Editing a nanobody against Alt a 1

The target was the major allergen Alt a 1 from Mortierellaceae.

Target sequence: MHKSLALLALLAASALAQGDYHMDVYNNANQRLRFYDYKGHRSCFCVKNVQTAKIRNVDVGDAKLFSTKDCTGNFSKLSKGDTRENAQWVNSFSFGDSGRASELADASCPRYTGFQ

Starting nanobody, numbered sequentially: QVQLQESGGGLVQAGGSLRLSCAASERTLSRLGNGWFRQGPGKEREFAAAISRGDGSTYYADSVKGRFTISRDNDKNTVYLQMNSLKPDDTAVYYCAATHIGDPPYYSSTNIWQYWGQGTQVTVSS

Modelled complex:
């Protein structure tokens, strides 16, 4: 009973703690690029030029995966903690359940030189 | 939209010191990686210093190590570049920048930085 209450309190505290949104994007060479966004600010990230092989939603909340470069059109949900394999079709993503992203972070869709 | 504005540039004699400031339009700097780049006359924009989001780890180009210090004041939503032992070769336009990318090995590349200030001139006379 005593330990069970402490465990529940610890799990409740962990469930209430909210960090930044965190997406790991892996290319065909299994190199990783880490994207962060913060609560209250939603960005659309273009990964068209990343050659995405898989993509992992590491932290808070659900993410939306898009075949467009600007987070428009149909999306596939990627739940917290999930990894999407064979993700070459993904050209943009945003965090959270709400509508479209509030800001396209970089419309040029950079290649991210160190990640080529 | 995150907007960045540098201040603190000017003319200084060699061996002197200068502190640059970078303020953001929103209280967002501690949630992003922050950095300073510089562009000397006739040169490409080059990395000088960065401070990571989260743990605040710092990174420096070899040409400025031991002389420049990047820091962040979260209460003022401001990033600083303290520049000591200045040399004429440090003459450049200095740009602050911010990124959503959390991978320090990439910080020296300009193309991972999404937000840029307009620059402030630093001139080091001999």
């Amino acid at each position: 009973m005593h330990k069970s209450l402490a465990l529940l309190a610890l799990l409740a505290a962990s469930a209430l703690a909210q960090g930044d949104y965190h997406m790991d994007v892996y290319n065909n060479a299994n190199q990783r690029l880490r994207f962060y966004d913060y609560k209250g600010h939603r960005s659309c990230f273009c990964v068209k030029n990343v050659q995405t092989a898989k993509i992992r939603n590491v932290d808070v909340g659900d993410a939306k995966l898009f075949s467009t470069k600007d987070c428009t059109g149909n999306f596939s949900k990627l739940s917290k903690g999930d990894t999407r394999e064979n993700a070459q079709w993904v050209n943009s993503f945003s965090f959270g359940d709400s509508g479209r992203a509030s800001e396209l972070a970089d419309a040029s869709c950079p290649r991210y030189t160190g990640f080529q | 939209q995150v907007q960045l504005q540098e201040s603190g540039g000017g003319l200084v004699q060699a061996g002197g010191s200068l502190r640059l400031s970078c303020a953001a339009s929103e209280r967002t700097l501690s949630r992003l990686g922050n950095g300073w780049f510089r562009q000397g006359p006739g040169k490409e924009r080059e990395f000088a210093a960065a401070i990571s989001r989260g743990d605040g780890s710092t990174y420096y180009a070899d040409s400025v190590k031991g002389r420049f210090t990047i820091s962040r004041d979260n209460d003022k939503n401001t990033v600083y570049l303290q520049m000591n032992s200045l040399k004429p070769d440090d003459t450049a336009v200095y740009y602050c920048a911010a990124t959503h990318i959390g991978d320090p090995p990439y910080y020296s590349s300009t193309n991972i930085w999404q937000y840029w200030g307009q620059g402030t001139q630093v001139t080091v006379s001999s």

All structures and outcomes here are computed predictions, untested by experiment.

The first candidate, Ile101Leu + Asp103Glu + Asn111Leu + Tyr115Leu, scored far below the starting design, the initial reference. In the binder's CDR3 loop, Ile101 had rested against the target's Leu33, Phe35 and Tyr112, Asp103 had formed a salt bridge with its Arg32, and Asn111 had hydrogen-bonded to its Thr113. Leucine cannot make that side-chain bond, but no reliable pose emerged to show which edit mattered.

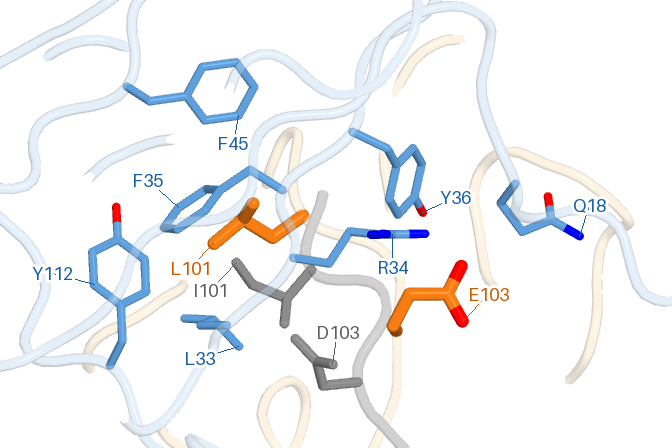
Ile101Leu and Asp103Glu near target Leu33, Arg34 and Phe35, with old side chains gray, new ones orange and target residues blue. Here and below, any dashes link polar atoms that lie close in one sampled model; the text goes by what most predictions agree on, which may be fewer bonds.

Arg53Phe + Tyr106Asp was predicted to impair binding severely. In CDR2, phenylalanine kept Arg53's contact with target Tyr36 but, being uncharged, lost the salt bridge to Asp20. Asp106 gave up the tyrosine's packing against target Leu33 and Gly114, and the unedited binder Asp103 lost its links to target Arg32 and Arg34.

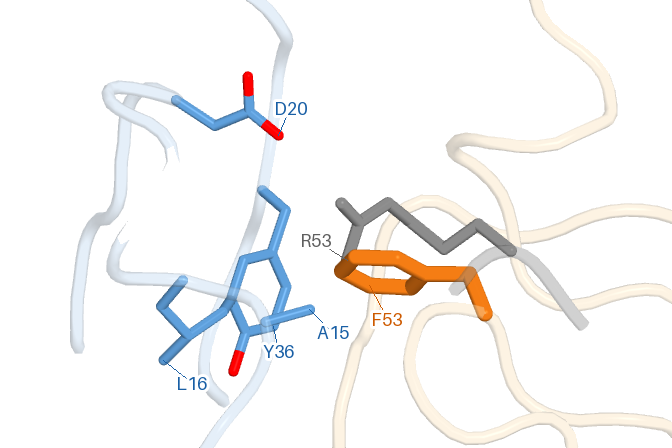
Arg53Phe beside target Asp20 and Tyr36.

For Asp103Thr + Ser109Gly, the predicted effect was strongly negative, and the pose was uncertain. Threonine lacks the charge that had paired with target Arg32, while glycine removed the side chain that had touched target Thr113. Either loss could have contributed.

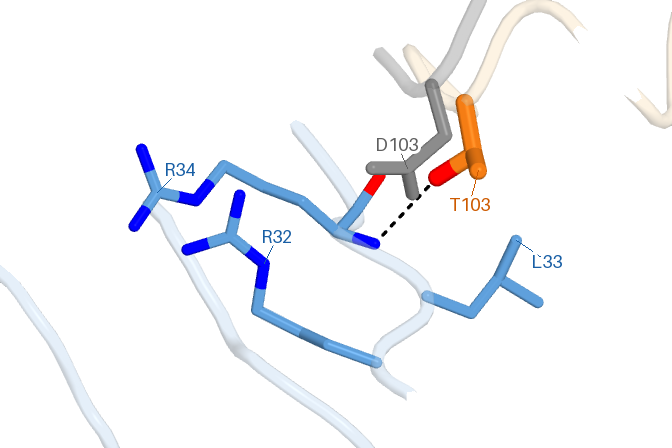
Asp103Thr with target Arg32, Leu33 and Arg34.

His100Val + Gly102Trp was much less likely to bind, by the model. The original CDR3 residues had made backbone hydrogen bonds along a target strand, His100 to Tyr36 and Gly102 to Arg34. Such pairing brings chains close, so tryptophan may not have fitted, though no dependable structure confirmed this.

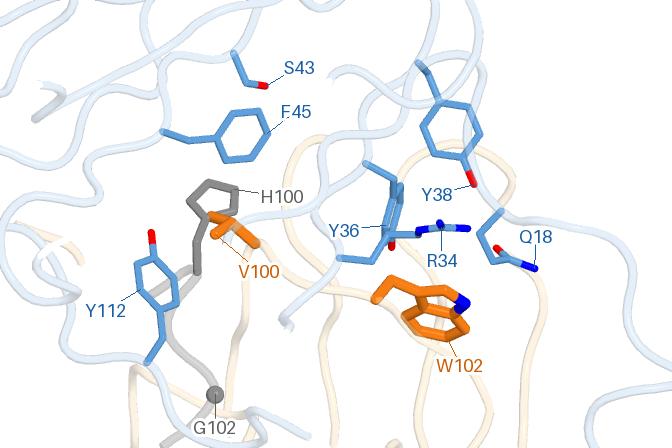
His100Val and Gly102Trp near target Arg34, Tyr36 and Phe45.

Thr28Trp + His100Asp + Ile101Leu + Asp103Val fell far below the reference and could not be placed reliably. Thr28, in CDR1, had touched target Tyr38. The other edits altered the strand-pairing segment, removing Asp103's charge and introducing an acid where histidine had lain against the target's acidic Asp37.

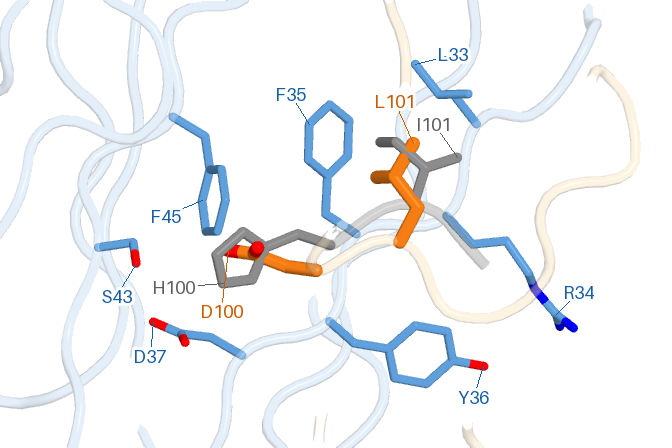
His100Asp and Ile101Leu overlaid on the reference pose, near target Phe35, Tyr36 and Asp37.

Arg31Tyr + Ile101Asn had a large negative predicted effect. Tyrosine could not reproduce Arg31's salt bridge from CDR1 to target Asp20, and polar asparagine seemed a poor match for the hydrophobic patch around target Phe35. The resulting pose was too uncertain to separate these explanations.

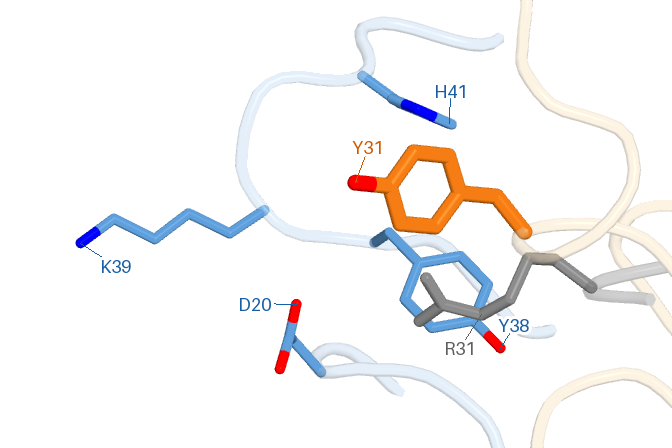
Arg31Tyr beside target Asp20 and Tyr38.

Arg53Lys + Gly102Lys also scored far lower, without a trustworthy pose. Lys53 retained the charge that had paired with target Asp20. Lys102, however, added length and positive charge where the binder's backbone had met target Arg34, a possible source of crowding or repulsion.

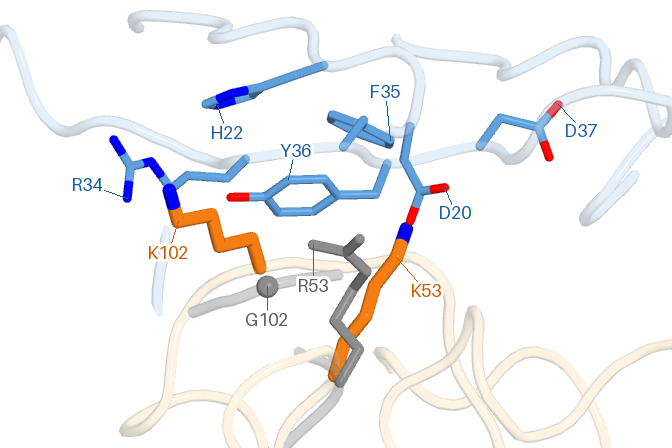
Gly102Lys and Arg53Lys overlaid on the reference pose, near target Asp20 and Arg34.

With Ile101Trp + Asp103Tyr, predicted binding was greatly impaired and no clear placement emerged. Large rings replaced the compact residues facing target Phe35 and Arg32. They may have crowded the strand, and tyrosine could not supply the salt bridge.

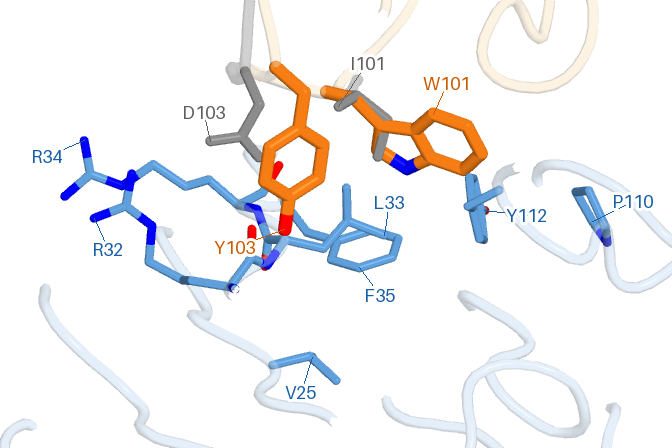
Ile101Trp and Asp103Tyr overlaid on the reference pose, near target Arg32, Leu33 and Phe35.

Leu32Val + Asp103Met scored well below the reference. Valine shortened the CDR1 side chain that had leaned on target Tyr38, and methionine offered target Arg32 no countercharge. The model could not position the binder with confidence.

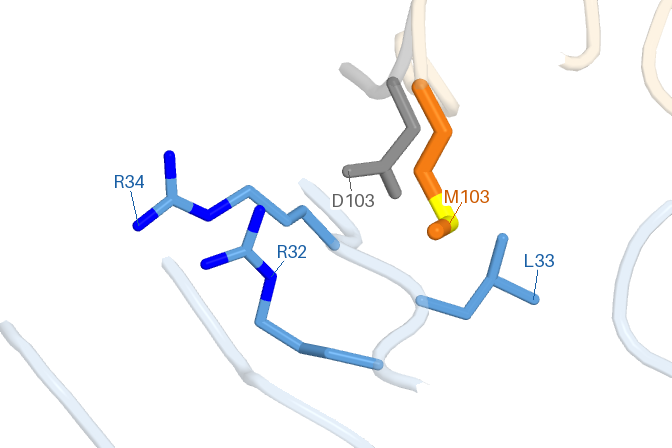
Asp103Met overlaid on the reference pose, beside target Arg32, Leu33 and Arg34.

By the model, Gly102Asn + Asp103Tyr was far less likely to bind, and its pose was unresolved. Both original residues had hydrogen-bonded to the backbone of target Arg34. Losing glycine's flexibility or aspartate's charge could have disturbed that arrangement.

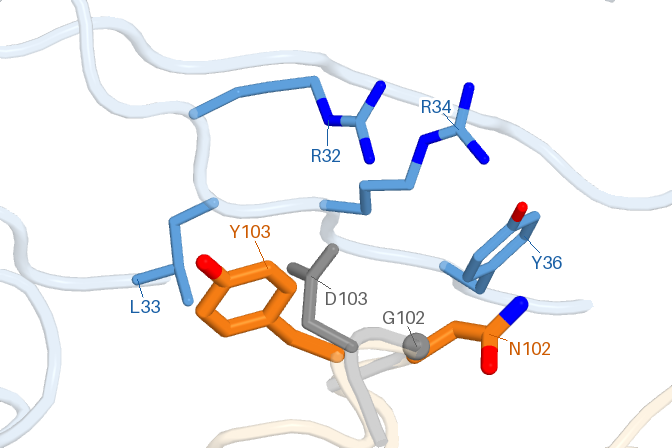
Asp103Tyr and Gly102Asn overlaid on the reference pose, near target Arg32 and Arg34.

The predicted effect of His100Asn + Gln114Phe was sharply negative. Asparagine can hydrogen-bond but lacks the ring that had rested on target Asp37 and Phe45, while phenylalanine replaced a polar CDR3 residue touching target Ala105. Without a reliable pose, the cause stayed open.

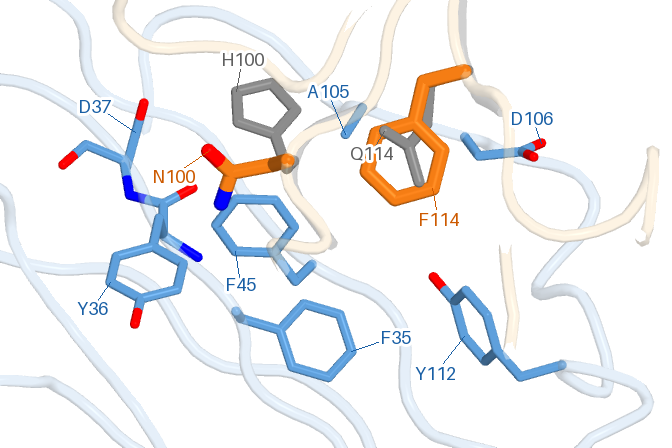
His100Asn and Gln114Phe overlaid on the reference pose, near target Phe45 and Ala105.

Arg53Gly + Ser57Arg was predicted to improve binding and became the reference. Gly53 gave up the salt bridge to target Asp20 and only grazed the surface, while Arg57, replacing a serine without stable contacts, brushed target Leu10 and Ser14.

The binder also shifted. Its Thr28 moved from target Tyr38 to His41, its Arg31 traded the Asp20 salt bridge for a backbone hydrogen bond to Tyr38, and its Leu32 reached Tyr36. Removing the bulky Arg53 may have let CDR1 settle differently, although neither edit was tested alone.

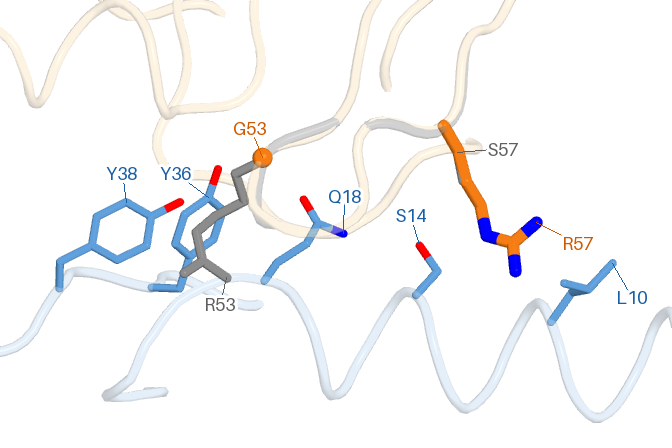
Arg53Gly and Ser57Arg near target Leu10, Ser14 and Tyr36, with the earlier binder overlaid on the new pose.

Glu26Asn + Arg31Phe + Ile112Gln + Tyr115Leu scored far below this new reference and yielded no convincing pose. Binder Glu26 and Tyr115 had been only peripheral. Likelier causes were replacing Arg31, beside target Tyr38, or putting polar glutamine where Ile112 had met the ring of target Tyr112.

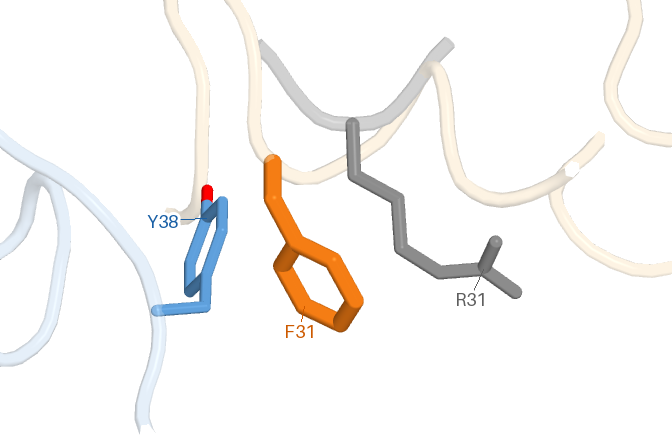
Arg31Phe overlaid on the reference pose, beside target Tyr38.

Glu26Asn + Tyr106Val + Ile112Tyr + Tyr115Phe was predicted to impair binding heavily. It shrank the binder side chain against target Leu33 and enlarged the one against target Tyr112. That may have upset CDR3's fit, but the model offered no reliable placement.

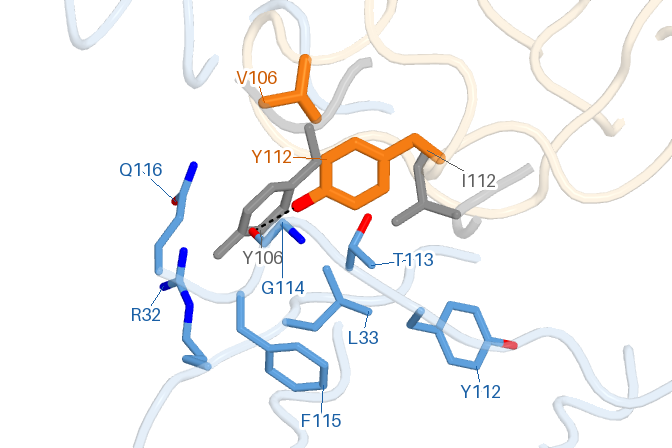
Ile112Tyr and Tyr106Val near target Leu33 and Tyr112.

Gly53Asn + Ile112Leu proved much less likely to bind, by the model. Leu112 kept the contact with target Tyr112, and Asn53 pressed against target Tyr36. Yet the pose moved, breaking binder Thr28's contact with target His41 and the hydrogen bonds from binder Arg31 and Tyr107 to target Tyr38 and Gln18. A side chain at 53 may have displaced the loops.

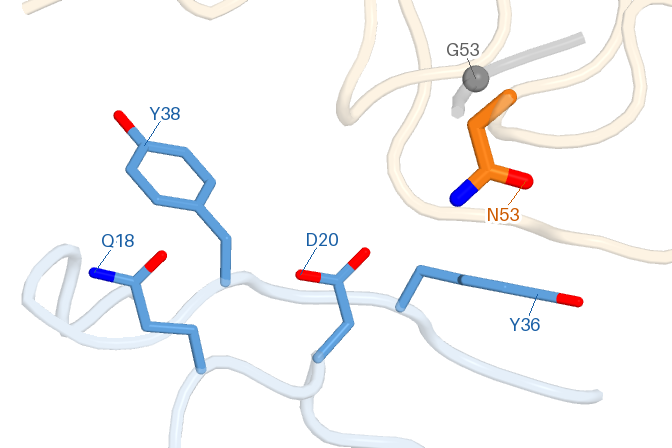
Gly53Asn among target Gln18, Asp20, Tyr36 and Tyr38.

Arg31Phe + Ser52Asp + Gly54Leu + Asp55Asn scored far lower. Phe31 lay against target Tyr38 without the earlier hydrogen bond, Leu54 reached target Tyr36, and binder positions 52 and 55 lost touch with target Gln18 and Ala17. The binder shifted, losing its Thr28 and Leu32 contacts with target His41 and Tyr36, and Asp103's hydrogen bond to target Arg34. Added CDR2 bulk was again a plausible cause.

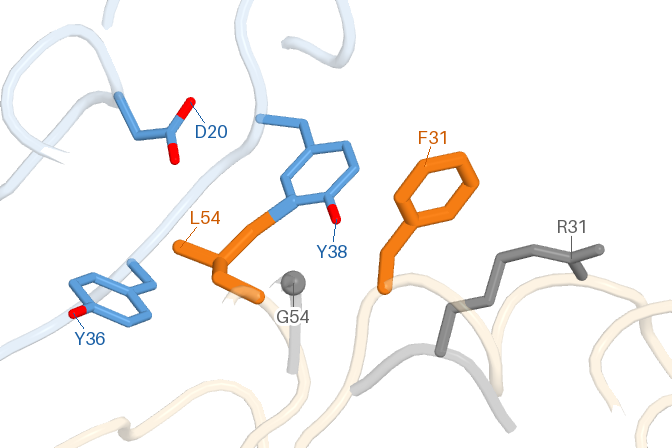
Gly54Leu and Arg31Phe near target Tyr36 and Tyr38, with the earlier binder overlaid on the new pose.

For Gly33Ala + Ile101Val + Tyr106Ala + Gln114His, the predicted effect was positive, and it became the reference. Binder Gln114 had touched target Pro110, whereas histidine nestled against Phe35, Phe45 and Arg111 and hydrogen-bonded to Thr113. Its polar ring appeared well suited to this mixed surface.

Val101 kept target Phe35 but released Leu33 and Tyr112, perhaps making room, and Ala106 only skimmed target Leu33. Binder Ala33 preserved a backbone hydrogen bond to target Tyr36, and binder Thr99 gained one. The edits came together, so none could be credited alone.

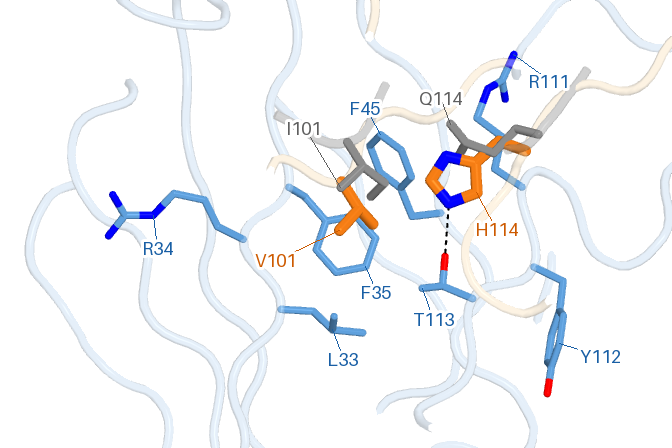
Ile101Val and Gln114His near target Phe35, Phe45, Arg111 and Thr113.

This candidate was the best overall, scoring far above the start with a confidently predicted interface. It carried Gly33Ala + Arg53Gly + Ser57Arg + Ile101Val + Tyr106Ala + Gln114His.

Final sequence: QVQLQESGGGLVQAGGSLRLSCAASERTLSRLANGWFRQGPGKEREFAAAISGGDGRTYYADSVKGRFTISRDNDKNTVYLQMNSLKPDDTAVYYCAATHVGDPPAYSSTNIWHYWGQGTQVTVSS

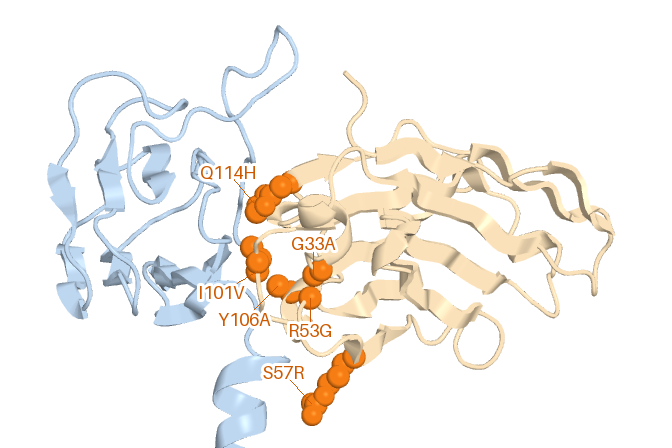
The final complex, with the target pale blue, the binder pale orange and side chains differing from the start as orange spheres.

The predictions favor a binder that pairs its backbone with the target's Arg34 to Tyr36 strand. That meant histidine at binder position 100, a compact branched hydrophobic residue at 101 against target Phe35, glycine at 102, and aspartate at 103 facing target Arg32. Every candidate altering 100, 102 or 103 scored far worse, though always with other edits present.

Around that core, the predictions favor binder Thr28, Arg31, Leu32 and a small residue at 33 along target Tyr36, Tyr38 and His41, with glycines at 53 and 54. They also favor isoleucine at 112 against target Leu33, histidine at 114 beside target Phe35 and Phe45, and tyrosine at 115 hydrogen-bonding to target Arg111. The salt bridges to target Asp20 appeared dispensable. The changes to avoid, by the model, are bulk at 53, 54, 101 or 102, a polar residue at 101, and loss of the aspartate at 103.